# Reading an antibody interface on aminoacrylate peracid reductase

Consider one arginine, a long, positively charged side chain on a loop of bacterial aminoacrylate peracid reductase. Around it lay a site dotted with aspartates and bordered by a short helix, and facing that site was our binder, an antibody Fv.

The target sequence: MTIQRHEPTPILSNAVEHGNTVYLAGIVADDPSADVKGQTQQILARIDALLARCGSDKSRILSAQIWLTDIGNRAAMNEVWSAWVDPKNLPVRACVESKLADPRLLVEIMVTAAK

The starting Fv: VH: EVQLVESGGGLIQPGGSLRLSCVVSGFPIKLNLLSWIRQAPGKGLEWVSVINVNSNIKYADSVKGRFTISRDSSQNTLYLQMNSLRAEDTAVYYCARRGWTRFAWGQGTLVTVSS VL: DIQMTQSPSPLSASVGDRVTITCQASQDIYYYLNWYQQKPGKAPKLLIHDSDILEAGVPSRFSGSGSGTDFTFTISSLQPEDIATYYCQQNLDTRLTFGGGTKVEIK

The two are predicted to dock like this:
Amino acid sequence: MTIQRHEPTPILSNAVEHGNTVYLAGIVADDPSADVKGQTQQILARIDALLARCGSDKSRILSAQIWLTDIGNRAAMNEVWSAWVDPKNLPVRACVESKLADPRLLVEIMVTAAK
Amino acid sequence: EVQLVESGGGLIQPGGSLRLSCVVSGFPIKLNLLSWIRQAPGKGLEWVSVINVNSNIKYADSVKGRFTISRDSSQNTLYLQMNSLRAEDTAVYYCARRGWTRFAWGQGTLVTVSS
Amino acid sequence: DIQMTQSPSPLSASVGDRVTITCQASQDIYYYLNWYQQKPGKAPKLLIHDSDILEAGVPSRFSGSGSGTDFTFTISSLQPEDIATYYCQQNLDTRLTFGGGTKVEIK
């Protein structure tokens, strides 16, 4: 099976296709001056775009890992997530507290999807 | 592909008003951090104003109270309303955005304030 | 505001020389530093973001390094088409600030 890599950087690919599976990088907001809801909105829009590039969509997401810098932000993040996610095709999900690589970032999301 | 196209520059007398426009294509304007940056002839780059994803706005002290940044999501356009123009406002005005691939700049529009 | 102090300004060098420009921030900006090239009559062109990451299509002779308050931009072998003014810009605060610029000329 062929591996296809999309949107490479010097140290990672933003999306990788292998077989029937799509792996996205951990996605963070491009404008990190936004609040947690605004950062989540940016992240989910980018996930939509990357999945579409790989012939997938949010209804085909299998798993999601969510990191928050402050677990107290979970309700606000979940408000945006719940409005966005396909309610008939919910992925498995973990949501935990962790520092992120950039102190302005409040949330990071990494998904794996089927094609 | 991201494009930014400024317009609305021209020759205006001191005390006059102009509105600059910047049409952004390739991304939705609401999910972008958007800036106006200017450059007086023969001088360096000076930040003028910014609007973030949450519509939080900041201005450089030199323009505060005279300039207003705004955006129209339906037209994918950023504006800079410039009032009470002074000779020192003479510059090429650029719009810039932060999106998927960092900052992108327009080609600029010249504003000349002179009698 | 975060002040950016850029040196030298200006700079003269010969074709093939290694050119080094430095930029110092008035406070810790981590890696949030961009480098731009601007040719006369043109908009600034982003060359390097986040201190050391080259934009797509930028020749490998350009590089950046540094973190915290001290940053360096390098052209490993100056070419005639590299004549331009170079600016650093902090990207930590949404109130953007730029270095004063370094005009690079061929002597």

Every structure and outcome here was computed by a model, and none was measured in a lab. Residues were numbered sequentially along each chain, without an antibody numbering scheme. Each step was compared with the baseline, the best design up to then.

## 1. CDR-H1 and CDR-L3

We began with heavy-chain L31P and light-chain T94N. The leucine had brushed target helix residues Q41, Q42 and A45, and the threonine had grazed target S33.

Predicted binding was much weaker, and the model could not place the antibody reliably. Proline may have distorted CDR-H1, but the edits were not tested apart.

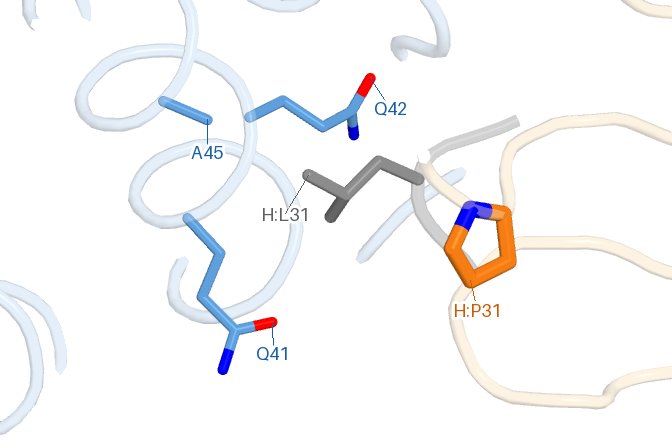
Heavy-chain L31P laid onto the baseline pose near target Q41, Q42 and A45, with the old side chain gray, the new one orange and target residues blue. Here and below, any dashes link polar atoms that lie close in one sampled model; some don't hold up in repeat predictions, and the text doesn't count them.

## 2. CDR-H1

Heavy-chain L33F put an aromatic ring in place of a leucine that rested against target D31.

The variant was far less likely to bind, by the model, and had no dependable pose. The rigid ring was probably too large for the space.

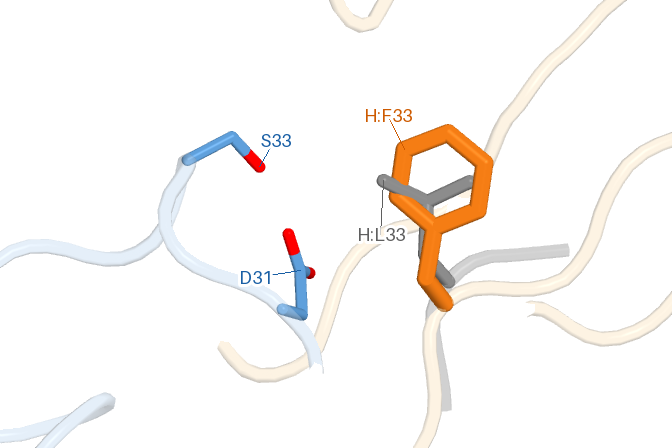
Heavy-chain L33F beside target D31 and S33.

## 3. CDR-H3

Next came heavy-chain G99K, at a glycine that just reached target D30.

This was predicted to impair binding severely, leaving no clear docking. Lysine beside aspartate sounds attractive, but the loop may have needed glycine's small size or backbone freedom.

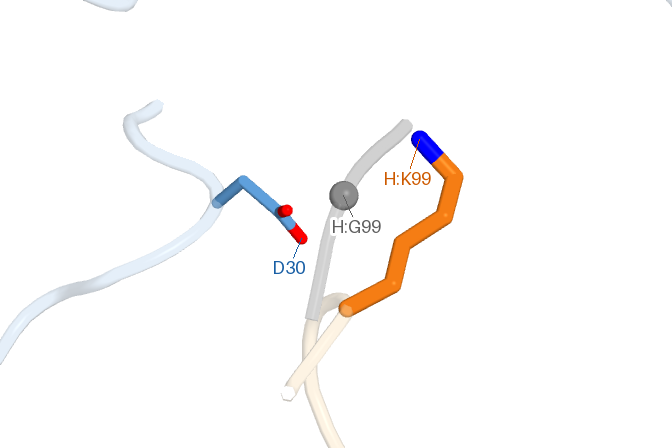
Heavy-chain G99K beside target D30.

## 4. CDR-L3

Light-chain L92F replaced a leucine that only skimmed target R104, our opening arginine.

The result was a better predicted binder and became the baseline. F92 lay against R104 and hydrogen-bonded to it through its own backbone, while light-chain N91 lost its backbone bond to that residue. An aromatic face suits arginine's flat, charged end, which plausibly explained the gain.

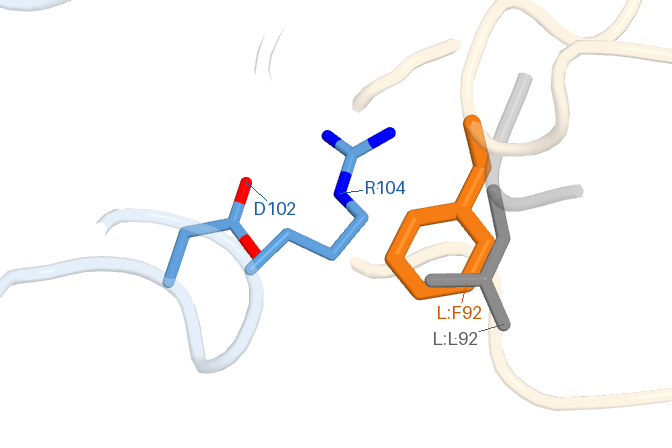
Light-chain L92F with target D102 and R104.

## 5. CDR-H2

Heavy-chain N54G removed an asparagine side chain that leaned on target A34 and hydrogen-bonded to both the backbone and the side chain of target D35.

Predicted binding fell sharply, and no trustworthy pose remained. An amide can both donate and accept hydrogen bonds, so this lone edit probably removed an anchor.

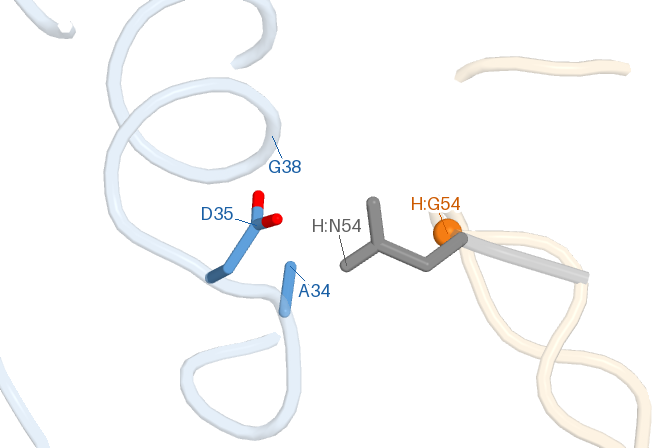
Heavy-chain N54G near target A34, D35 and G38.

## 6. CDR-H2 and CDR-L3

Heavy-chain N54Y changed the same partner of target A34 and D35. With it came light-chain N91D, at a residue now only lightly touching target R104.

The pair made a far poorer predicted binder, with no settled orientation. Tyrosine probably could not reproduce the amide's geometry, which left the value of an acid near R104 unknown.

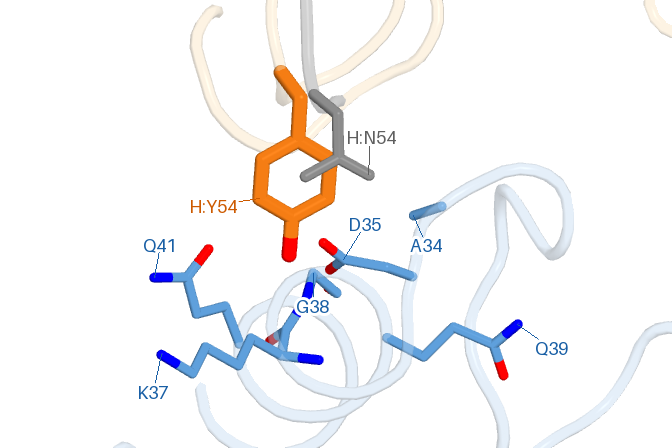
Heavy-chain N54Y laid onto the baseline pose near target A34, D35 and G38.

## 7. CDR-H1 and CDR-L1

Heavy-chain L31S and L33V shrank the leucines by the target helix and target D31, respectively. Light-chain Y32R replaced a tyrosine that lay against target D102 and hydrogen-bonded to it.

By the model, binding became much less likely, and the placement was uncertain. Lost nonpolar surface or repulsion between the new arginine and target R104 could have contributed.

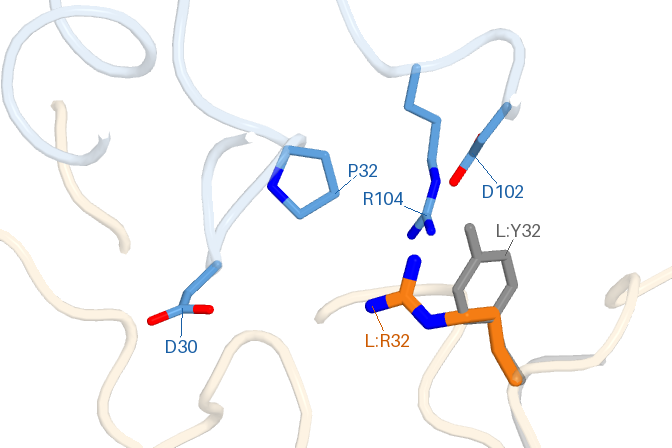
Light-chain Y32R laid onto the baseline pose among target D30, P32, D102 and R104.

## 8. CDR-H3

Heavy-chain G99L tried an uncharged side chain at the glycine bordering target D30.

Predicted binding was far weaker, without a credible pose. Since lysine had fared similarly, size or backbone shape seemed a likelier cause than charge.

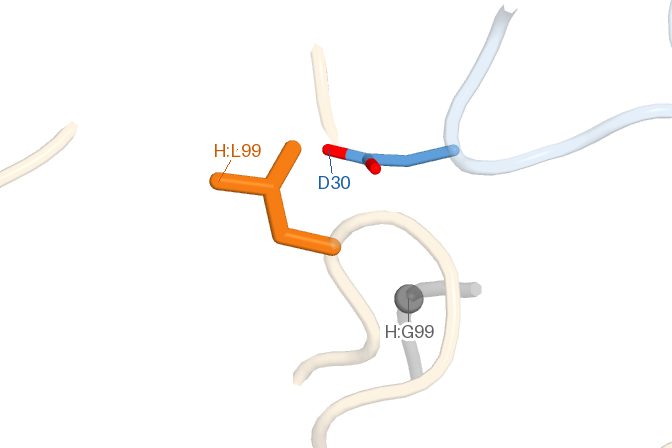
Heavy-chain G99L laid onto the baseline pose beside target D30.

## 9. CDR-H1 and CDR-H3

Heavy-chain L33I reshaped the leucine against target D31, and heavy-chain R102Y replaced an arginine with no consistent target partner.

Together they were predicted to impair binding greatly, and the model found no convincing arrangement. Isoleucine branches nearer the backbone and may have fitted badly, though losing a positive charge near an acidic site could also have mattered.

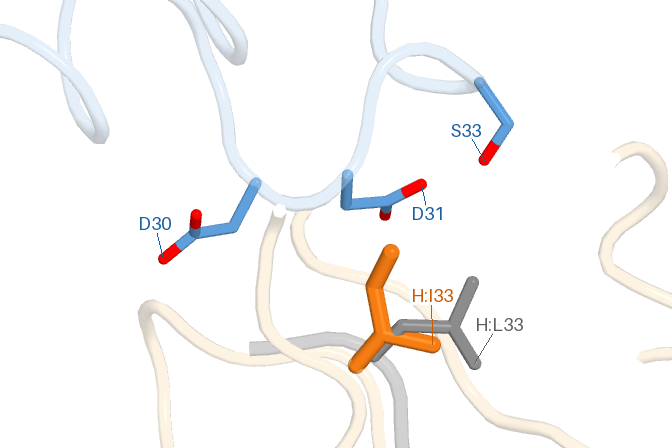
Heavy-chain L33I laid onto the baseline pose near target D30, D31 and S33.

## 10. CDR-H2 and CDR-H3

Heavy-chain N54T shortened the side chain that bonded to target D35. Heavy-chain R97W changed a residue that made no regular contact with the target.

This design was much less likely to bind, by the model, and its docking was unresolved. Threonine's hydroxyl may have been a poor substitute for the amide, or tryptophan may have disturbed the base of CDR-H3.

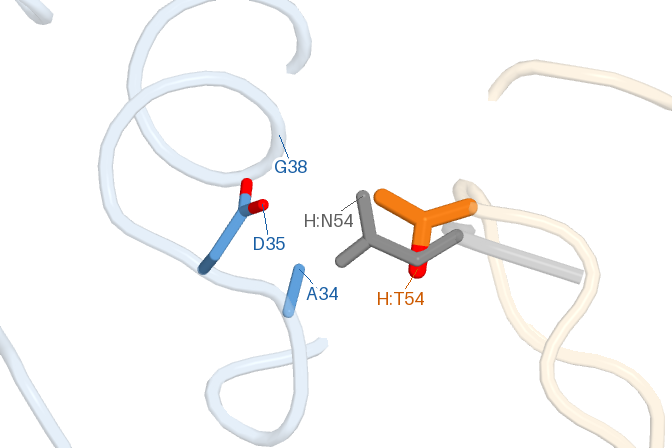
Heavy-chain N54T laid onto the baseline pose near target A34, D35 and G38.

## 11. CDR-H1 and CDR-H2

Heavy-chain L31S returned, at the edge of the target helix, now with heavy-chain V53Y. That valine nestled against target D31, A34 and Q42, and its backbone hydrogen-bonded to D31.

A much poorer predicted binder emerged, with no reliable pose. Tyrosine may have overfilled the valine's niche, although the serine could have shared the blame.

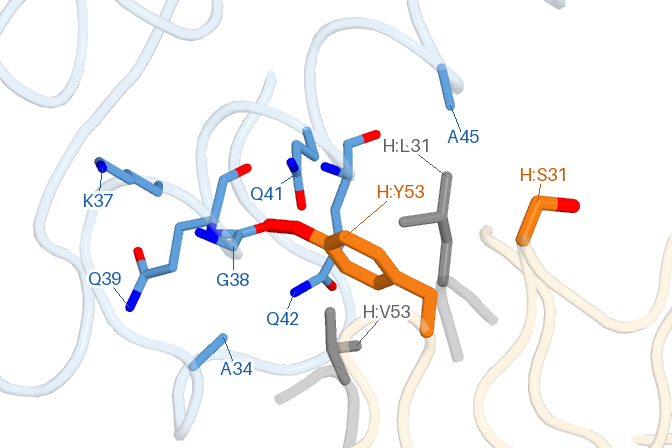
Heavy-chain V53Y and L31S near target A34, G38, Q41, Q42 and A45.

## 12. CDR-H1, CDR-H2 and CDR-L3

Heavy-chain L33M and V53I altered the nonpolar residues against target D31, while light-chain F92G removed the ring lying on target R104.

Predicted binding weakened greatly, and the model could not settle on a complex. Losing the ring was a plausible cause, but the milder heavy-chain edits could not be cleared.

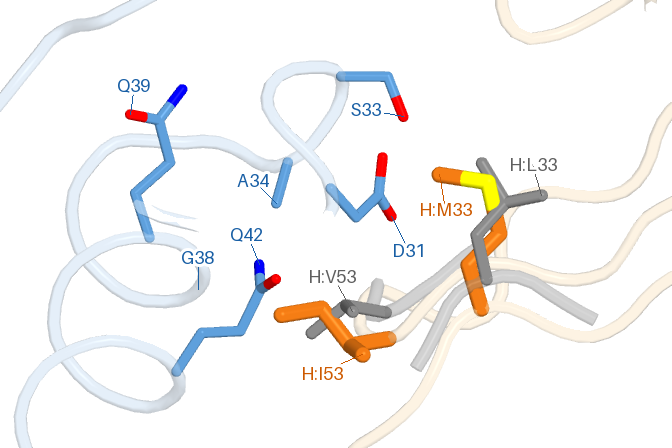
Heavy-chain V53I and L33M laid onto the baseline pose near target D31, A34, G38 and Q42.

## 13. CDR-H3, CDR-L1 and CDR-L3

Heavy-chain W100R replaced a tryptophan resting on target D30. Light-chain Y32F removed the hydroxyl that bonded to target D102, and light-chain T94V changed the threonine grazing target S33.

Predicted binding was far stronger, and all three edits entered the baseline. R100 formed a salt bridge with target D102, lay along target D30, P32 and L105, and hydrogen-bonded to D30 through its backbone. F32 sat against target D102, P103 and R104, while V94 still only grazed S33.

Nearby, heavy-chain T101 gained a hydrogen bond to target D30, heavy-chain R102 settled against D30, and light-chain N91 recovered its bond to target R104. Light-chain I53 lost contact with target P10. The new R100 came close to the positive R104, though heavy-chain R98 no longer did.

Arginine's reach across the target's acidic loops was the likeliest explanation, but no variant isolated it.

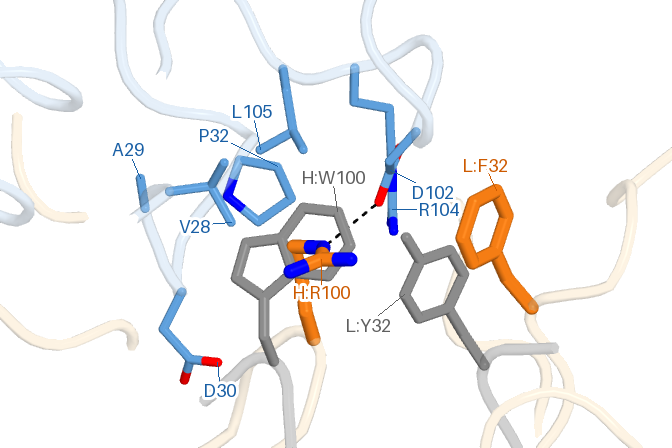
Heavy-chain W100R and light-chain Y32F among target D30, P32, D102, R104 and L105.

## 14. CDR-H2, CDR-H3 and CDR-L2

Heavy-chain T101M replaced a threonine that hydrogen-bonded to target D30 through both backbone and side chain. Heavy-chain S55G and light-chain S51H changed serines with no lasting target contact.

Predicted binding was essentially unchanged, so the baseline stayed. M101 kept only the backbone bond, heavy-chain R102 gained a backbone bond to D30, and G55 and H51 found no partners. The threonine's hydroxyl seemed dispensable, perhaps because backbone bonding compensated.

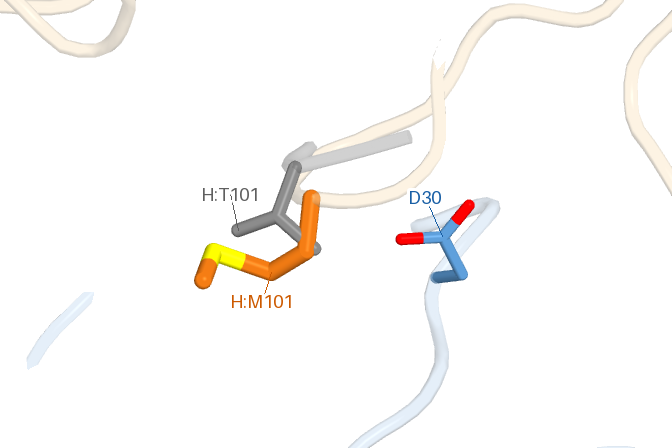
Heavy-chain T101M beside target D30.

## 15. CDR-H1 and CDR-L1

Heavy-chain N32M changed a residue with no stable target contact, and light-chain Y31W enlarged a ring that brushed target A101 and D102.

This variant was more likely to bind, by the model, and both edits were carried forward. Neither new side chain added contacts, but heavy-chain L31 now pressed against target Q42, and the backbone of heavy-chain R102 bonded to target D30. The loops may have shifted favorably, though the contacts did not fully explain the gain.

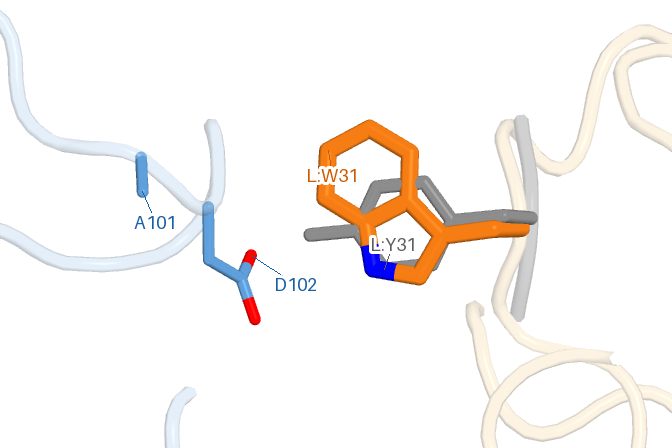
Light-chain Y31W near target A101 and D102.

## 16. CDR-H3

Heavy-chain G99S added a small polar side chain to the glycine at the fringe of target D30.

The edit was predicted to impair binding, though less drastically than lysine or leucine had. S99 still only skimmed D30, and heavy-chain R97 gained a salt bridge to it. However, heavy-chain R100 and T101 each lost a backbone bond to D30, and R100 no longer rested against it. Even a small side chain apparently disturbed how the loop cradled this aspartate.

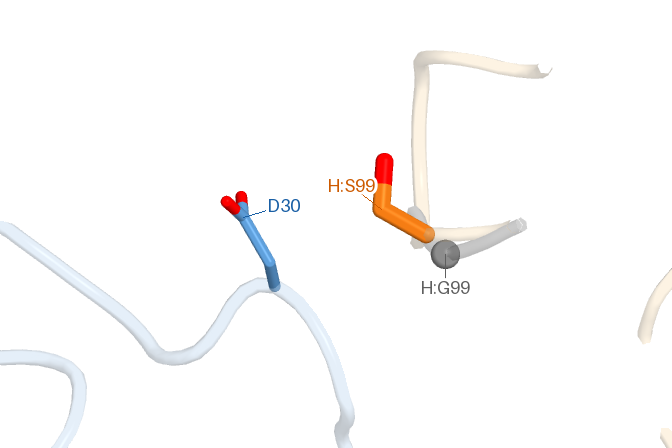
Heavy-chain G99S beside target D30.

## 17. CDR-H2 and CDR-H3

Heavy-chain N52A and N54K replaced the asparagines that hydrogen-bonded to target S33 and D35, respectively. Heavy-chain R102N removed an arginine that now formed a salt bridge with target E7, engaged target D30 and lay near the positive target R46.

The model rated binding far less likely and offered no dependable pose. Removing so much polar bonding at once probably explained the loss, but the individual costs were unknown.

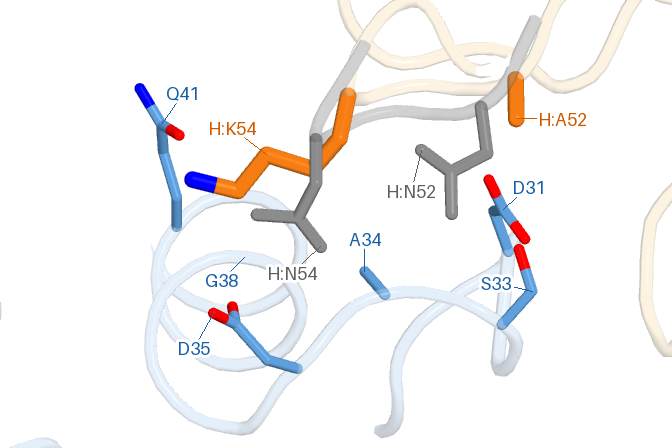
Heavy-chain N54K and N52A near target D31, S33, A34 and D35.

## 18. CDR-H1 and CDR-H2

Heavy-chain L31E put an acid where leucine met target Q42, and heavy-chain N54S shortened the partner of target A34 and D35.

This was a much poorer predicted binder. E31 made no sustained contact, S54 merely brushed target A34, D35 and G38, and heavy-chain R102 lost its backbone bond to target D30. Serine seemed too short to keep the bonds to D35, and glutamate may have been a poor match for an already acidic site.

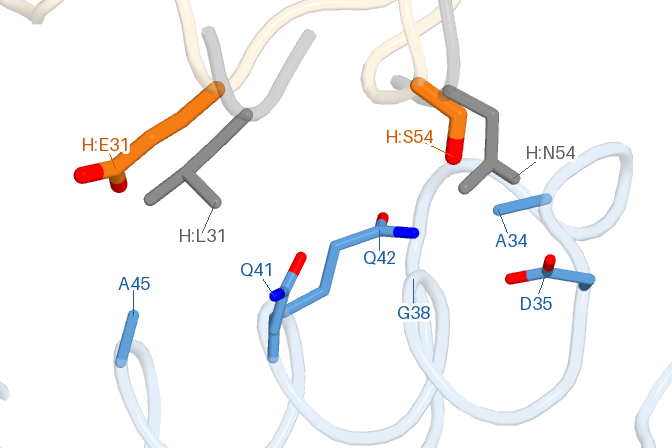
Heavy-chain N54S and L31E near target A34, D35, Q42 and A45.

## What this target wanted

The best design came from step 15. It carried heavy-chain N32M and W100R with light-chain Y31W, Y32F, L92F and T94V. Its predicted binding was far stronger than the starting design's, and its interface was modelled with confidence.

The final Fv: VH: EVQLVESGGGLIQPGGSLRLSCVVSGFPIKLMLLSWIRQAPGKGLEWVSVINVNSNIKYADSVKGRFTISRDSSQNTLYLQMNSLRAEDTAVYYCARRGRTRFAWGQGTLVTVSS VL: DIQMTQSPSPLSASVGDRVTITCQASQDIYWFLNWYQQKPGKAPKLLIHDSDILEAGVPSRFSGSGSGTDFTFTISSLQPEDIATYYCQQNFDVRLTFGGGTKVEIK

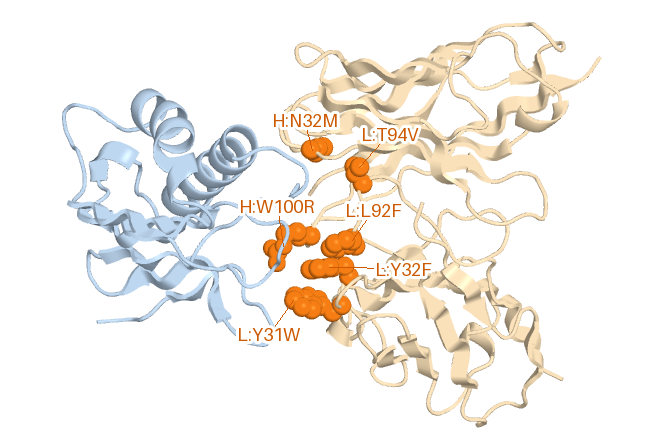
The whole final complex, with the target pale blue, the binder pale orange and the side chains that differ from the start as orange spheres.

The predictions favored aromatic rings beside target R104, at light-chain F92 and F32, with the benefit isolated only for F92. For the acidic residues, they favored heavy-chain R100 reaching target D102, heavy-chain R102 reaching target E7, and CDR-H3 backbone bonds around target D30. Heavy-chain G99 appeared to make that arrangement possible, whereas heavy-chain position 101 tolerated either threonine or methionine.

Around target D31 through D35 and the adjoining helix, the predictions favored keeping heavy-chain N52 and N54 for hydrogen bonds, and heavy-chain L31, L33 and V53 for a close nonpolar fit. Of these, only N54 and L33 were tested alone.

They argued against adding a side chain at heavy-chain 99, giving up the amide at heavy-chain 54, or putting a bulky ring at heavy-chain 33. In these models, a complementary charge was not enough where the loop seemed unable to accommodate it.